Designing a minibinder against NTP pyrophosphohydrolase

The starting design is a 66-residue minibinder that lays its second strand and a helix against an NTP pyrophosphohydrolase. Structures and binding outcomes alike are computed predictions, with no experimental measurement behind them.

Target: MTTPTHIVQLNGFARSPLVDVARPYEDQIRFSVRRMDGAKLWAYSLWRAPDGADLLAEIPFSEEYIQCAGDAEGVTVEVRVVDEAGTAHQYTVGKPTGGDDAEPTETIRWDEGRHSTKVHPHEVFSLDEAADLFVAYYRDNHVPSDHTLREI

Starting design: RYIVVIVILEYLDDDGDIEETDLLVYQIEKGVDKKKIKQLIELILFLISDIIINHDNVRIKIYILQ

A model of the two together, with the target as the first chain:
Amino acid sequence: MTTPTHIVQLNGFARSPLVDVARPYEDQIRFSVRRMDGAKLWAYSLWRAPDGADLLAEIPFSEEYIQCAGDAEGVTVEVRVVDEAGTAHQYTVGKPTGGDDAEPTETIRWDEGRHSTKVHPHEVFSLDEAADLFVAYYRDNHVPSDHTLREI
Amino acid sequence: RYIVVIVILEYLDDDGDIEETDLLVYQIEKGVDKKKIKQLIELILFLISDIIINHDNVRIKIYILQ
């Protein structure tokens, strides 16, 4: 069994290490994010595995991660970061080209509409755009620096 | 402490021999009700359905370790 580099969490309850399968890890991430239909798969999270993680041992939750929720009609993307003082901060991610409008006008829904949030237009991602952010996070442990972060 | 679900995807050649194998592993906390196990199995099948559709010869094995 290979040592995983990253952990994914599906719908907030099922953890799965990214393992060395017949597909590259980046393709595995894109495949899963693209399958979000807001019903069967409505949330996807990704974080780094601890060094030496054992696939059959308890996989711990990380205080730092990227997460998305939604469906093909719109996806919200969030990142959680721990600062030097050990304090966790959570942000909604937005596209680089967005201006700051006074009010969030867009609604993202998931889990068959049981959950929703309001975001600005530049904070709505397609499934492909969200997948790109997750691949960037997989590579660099952060989203690209030209994206906006709004603390929540 | 955890229920582990192991999924093995065996990709078979024309002679029925294993050409390639994928291993997927999922964990959920032990002590959740049985609905969560069923939900996980359904989610796994949803996620691998495109693999099954796009490959002529895939054998699926699912093991639950409790």

The strand makes backbone hydrogen bonds to target R15 and S16. Along the helix, binder L40 and L43 cover target F13, L10 and L41, while binder F46 and D50 meet target R35. Each trial makes its substitutions in the current lead, initially this design, and is compared with it.

Trial 1. D22->E and Y26->R alter the second strand, where D22 hydrogen-bonds to the backbone of target A22 and Y26 rests on target L10 and S16. The variant scores far below the start and cannot be placed reliably. Putting a charge where a ring covered leucine may be costly, though the substitutions are not separated.

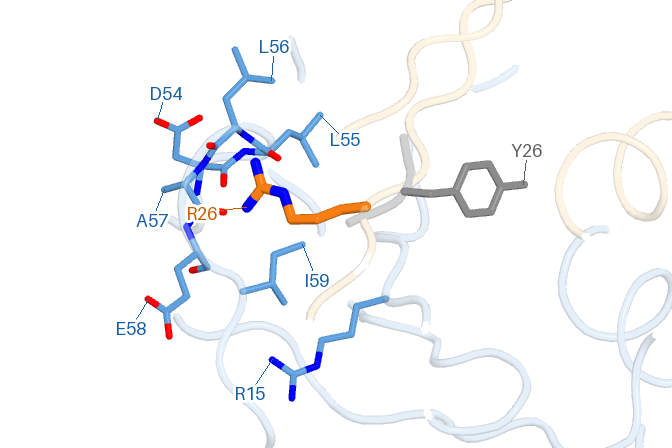
Y26->R overlaid on the earlier pose near target R15 and L55 to I59, with the old side chain gray, the new one orange and target residues blue. These views use one predicted model apiece and draw its polar contacts as dashes; the description keeps to bonds found in a majority of the models.

Trial 2. D22->S shortens the side chain at target A22, and L40->G removes a helix side chain lying against target F13. Predicted binding is much weaker. S22 touches target V21, while G40 only grazes F13. Glycine probably sacrifices both hydrophobic cover and helix stability.

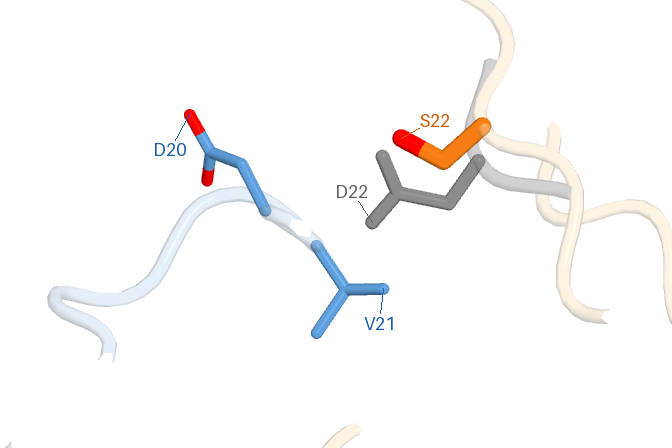
D22->S near target D20 and V21, with the old binder overlaid on the new pose.

Trial 3. F46->Y and D50->E change helix residues that contact target R35 and K40, and target F31 and R35, respectively. The modelled interface deteriorates. Y46 adds a hydrogen bond to target D37 and E50 keeps the R35 salt bridge, but binder Y2, V25 and Q27 lose contacts. Those distant losses may outweigh the local gain.

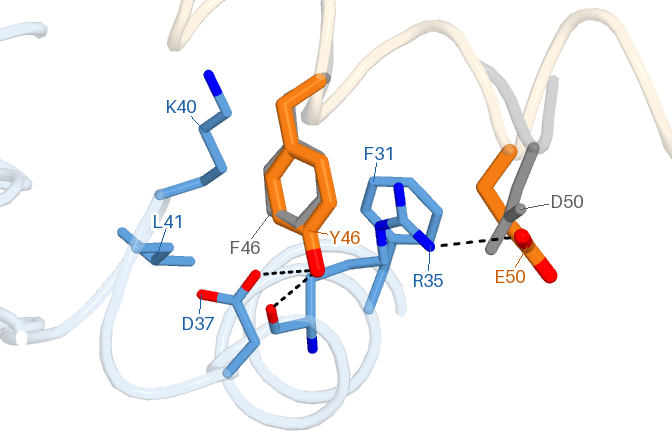
F46->Y and D50->E among target F31, R35, D37, K40 and L41.

Trial 4. L43->V trims the helix residue on target L10 and L41, while F46->Y adds a hydroxyl beside target R35 and K40. This pair outperforms the start in silico and becomes the current lead. The pose shifts, bringing V43 against target K40 and L41, Y46 against target F31 and R35, and binder L24 onto target V19 and V21. The smaller valine may let the binder settle differently, but it is not tested alone.

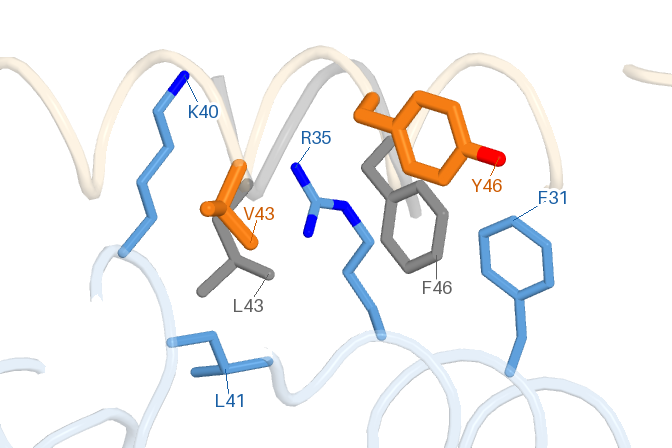
L43->V and F46->Y near target F31, R35, K40 and L41, with the old binder overlaid on the new pose.

Trial 5. I37->K and E42->S replace helix residues that brush target F13 and form a salt bridge with target K40, respectively. The result falls far below the current lead, with no dependable placement. Losing an acid and adding a lysine plausibly suits this basic region poorly.

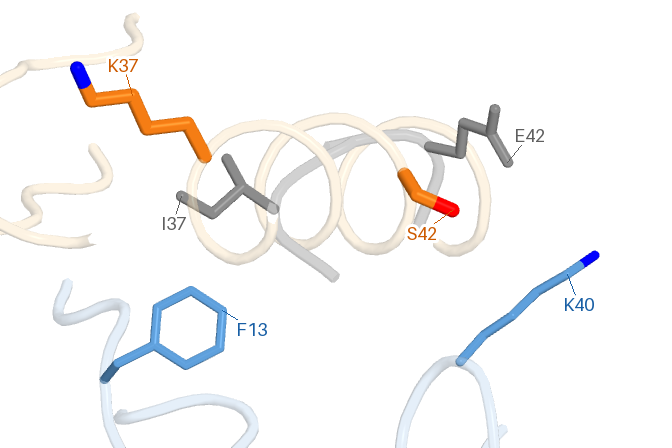
E42->S and I37->K with target K40 and F13.

Trial 6. V32->E charges a loop residue touching target F13, and D50->Q neutralizes one that now contacts target F31 and forms a salt bridge with target R23. Predicted binding weakens sharply. In a shifted pose, E32 has no lasting partner and Q50 meets target R35 without a salt bridge. Either the lost nonpolar contact or the lost charge could be responsible.

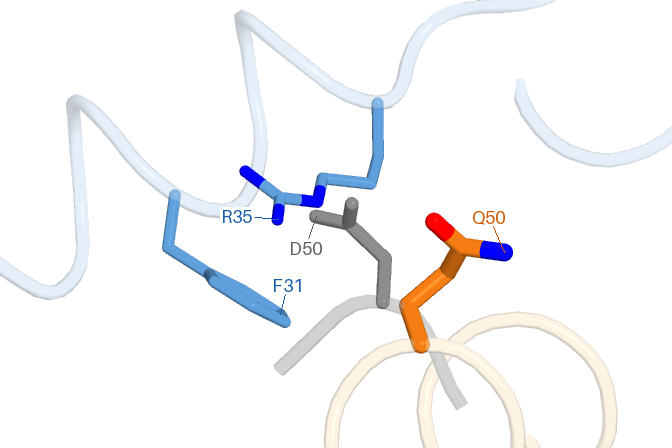
D50->Q near target F31 and R35, with the old binder overlaid on the new pose.

Trial 7. E29->K reverses the charge of a strand residue paired with the backbone of target F13, and L40->F enlarges the side chain on target L10 and F13. The variant scores level with the current lead, which stays. K29 preserves the pairing, and F40 keeps its contacts while reaching target A14. Backbone bonding and hydrophobic cover seem to matter more than these exact side chains.

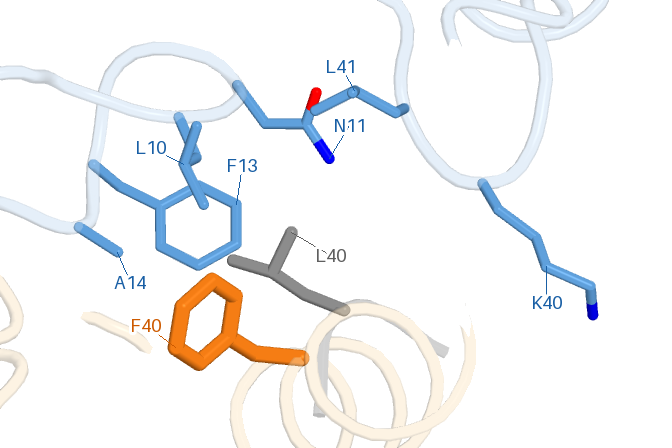
L40->F among target L10, F13, A14, K40 and L41.

Trial 8. I28->F changes the strand residue on target F13 and A14, and L47->E the helix residue on target F31 and S32. Predicted binding is essentially unchanged, and neither is kept. F28 holds the same partners, and E47 still touches F31. Position 28 apparently has room for a ring, and position 47 may be exposed enough to accept a charge.

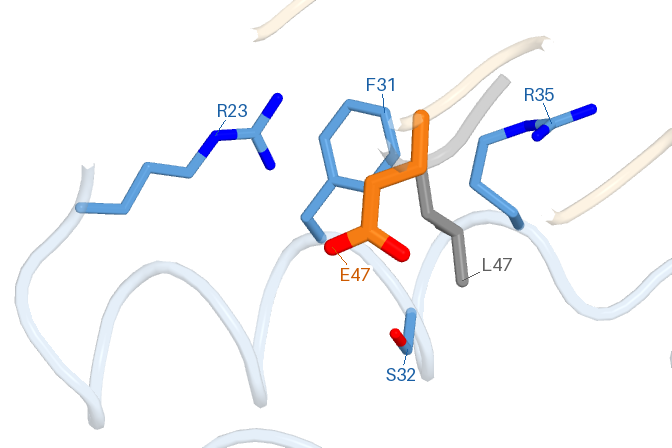
L47->E near target R23, F31, S32 and R35.

Trial 9. E29->K revisits the pairing with target F13, while D50->S removes the acid that engages target R23. The modelled interface deteriorates greatly. The pose moves, K29 loses its hold, and S50 touches target F31 and R35 with no salt bridge. Since K29 was tolerated in trial 7, losing D50 is the likelier cause.

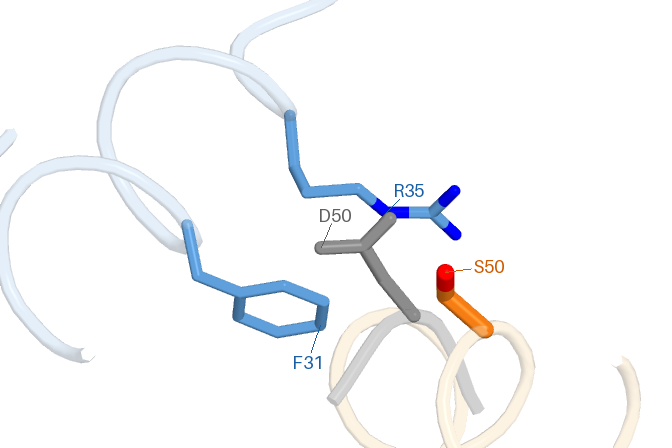
D50->S near target F31 and R35, with the old binder overlaid on the new pose.

Trial 10. E19->L changes a strand residue without a steady target partner, and Y46->R replaces the ring against target F31 and R35. Predicted binding is stronger, and both substitutions enter the current lead. L19 also stays clear of the target. R46 lies along target R35, close to its positive charge and that of target K40. The contacts do not explain the gain, and neither substitution is isolated.

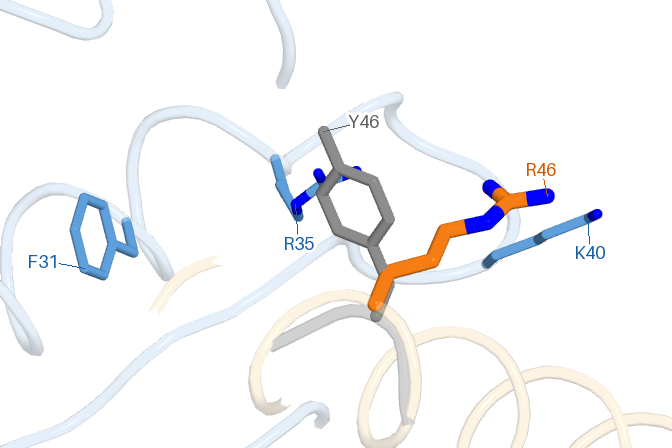
Y46->R near target F31, R35 and K40.

Trial 11. K34->D reverses a helix charge with no consistent target contact, and R46->Y restores the ring beside target R35 and K40. The variant underperforms badly in silico. D34 remains unengaged and Y46 hydrogen-bonds to R35, but binder E29 loses its pairing with target F13. This is consistent with arginine being useful at 46, though D34 could be acting indirectly.

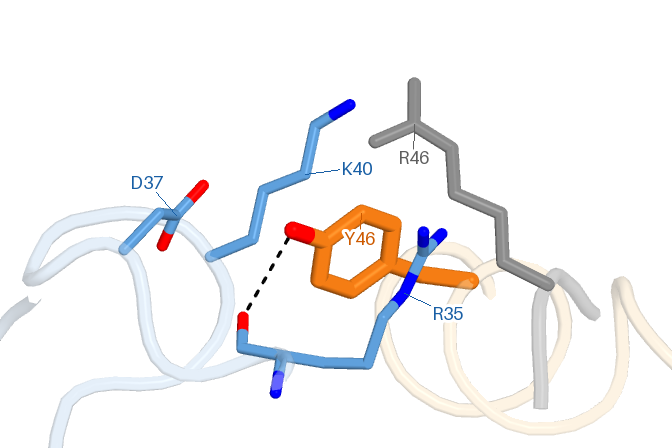
R46->Y near target R35, D37 and K40.

Trial 12. V25->S alters a strand residue whose backbone bonds to target S16, and I44->F enlarges a helix residue that just reaches target L10. The pair scores far below the current lead, and its position on the target is uncertain. Serine may weaken the strand, or phenylalanine may crowd the binder's fold.

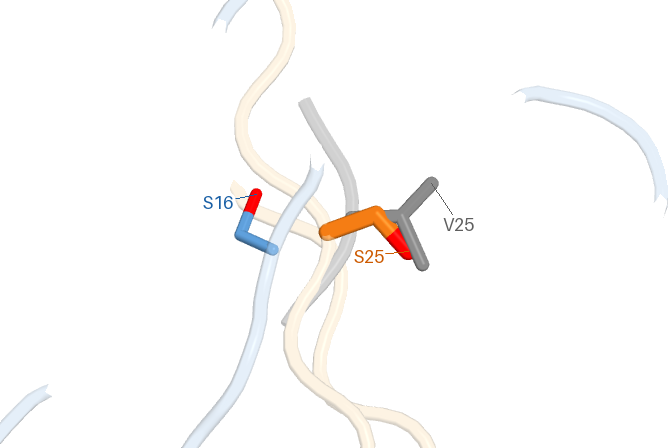
V25->S beside target S16.

Trial 13. Y2->P replaces a first-strand residue hydrogen-bonded to target R15 and E58. K36->R changes a helix residue that forms a salt bridge with target D111, near target R114. The modelled interface holds about even, so the current lead stands. P2 makes no sustained contact, while R36 keeps the bridge and adds contact with target F13. Y2 may be dispensable, or R36 may offset its loss.

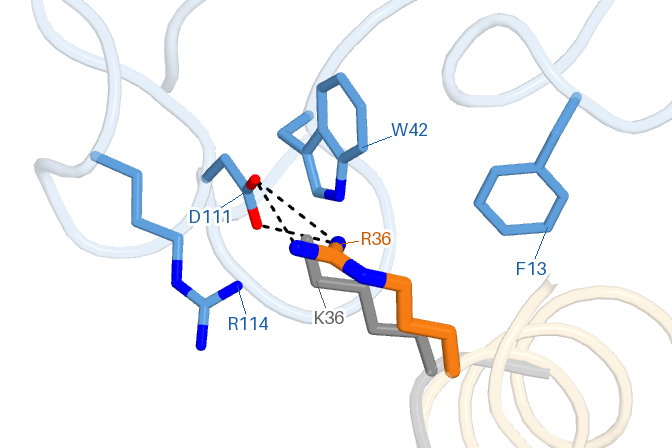
K36->R among target F13, W42, D111 and R114.

Trial 14. E29->M changes the residue paired with target F13, together with I44->F at the fringe of target L10. Predicted binding is far weaker, and no trustworthy arrangement emerges. F44 is shared with trial 12 and position 29 has accepted lysine, so the bulky ring is the main suspect.

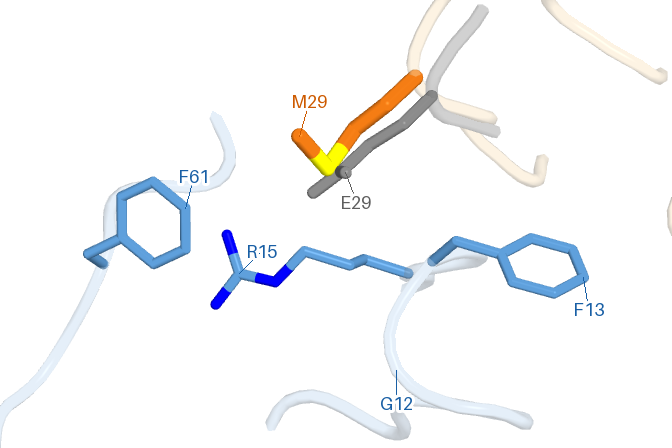
E29->M near target G12, F13, R15 and F61.

Trial 15. D22->E and L24->M lengthen strand residues that touch target V21, and target V19 and V21, respectively. The variant scores below the current lead. E22 gains a salt bridge to target R23, but M24 leaves both valines and only skims R23. The new charge pair seemingly cannot repay the lost hydrophobic fit.

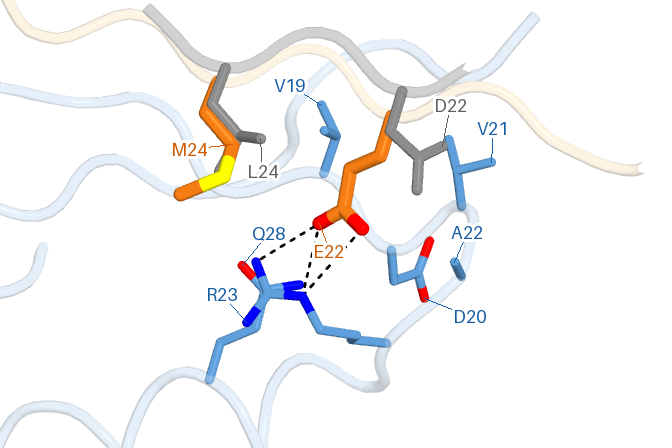
D22->E and L24->M near target V19 to R23.

Trial 16. K36->V removes the charge paired with target D111, and L40->N puts a polar group where leucine covers target L10 and F13. The design underperforms by a wide margin in silico, without a credible docking position. Both losses could contribute, and the result echoes the glycine variant at 40.

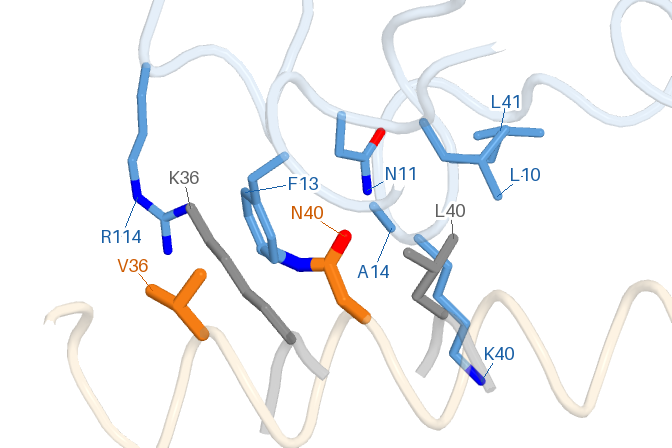
L40->N and K36->V near target L10, F13, L41 and R114.

The best design is the one from trial 10, carrying E19->L, L43->V and F46->R, the last by way of tyrosine. Its interface is confidently modelled, and its predicted binding is far stronger than that of the start.

Final design: RYIVVIVILEYLDDDGDILETDLLVYQIEKGVDKKKIKQLIEVILRLISDIIINHDNVRIKIYILQ

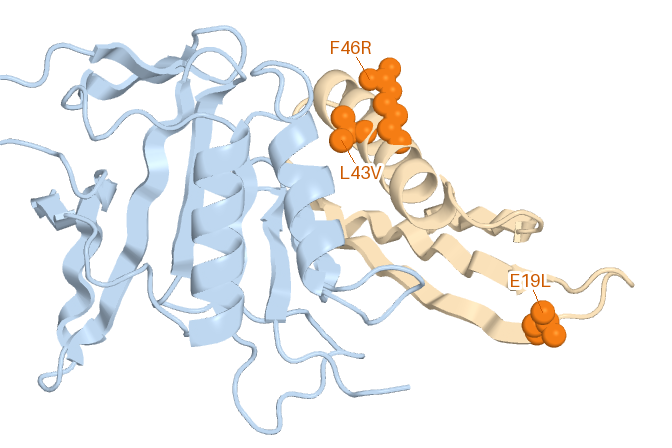
The final complex, with the target pale blue, the binder pale orange and side chains that differ from the start as orange spheres.

The predictions favor a binder strand, through positions 25, 27 and 29, that bonds to the backbone around target F13 to S16. They favor nonpolar side chains at binder 28, 32 and 40 around target F13, with phenylalanine tolerated at 28 and 40, and leucine at 24 on target V19 and V21. Along the helix, the preferred pattern is a base at 36 for target D111, an acid at 42 for target K40, and aspartate at 50 within reach of target R23 or R35. Valine at 43 and arginine at 46 belong to the best combination, although the arginine's role is unexplained.

The predictions argue against glycine or asparagine at 40, phenylalanine at 44 and a neutral residue at 50. Because substitutions always come in pairs, these preferences are inferences. An added hydrogen bond or salt bridge is not enough to improve predicted binding when strand pairing or hydrophobic contact is lost elsewhere.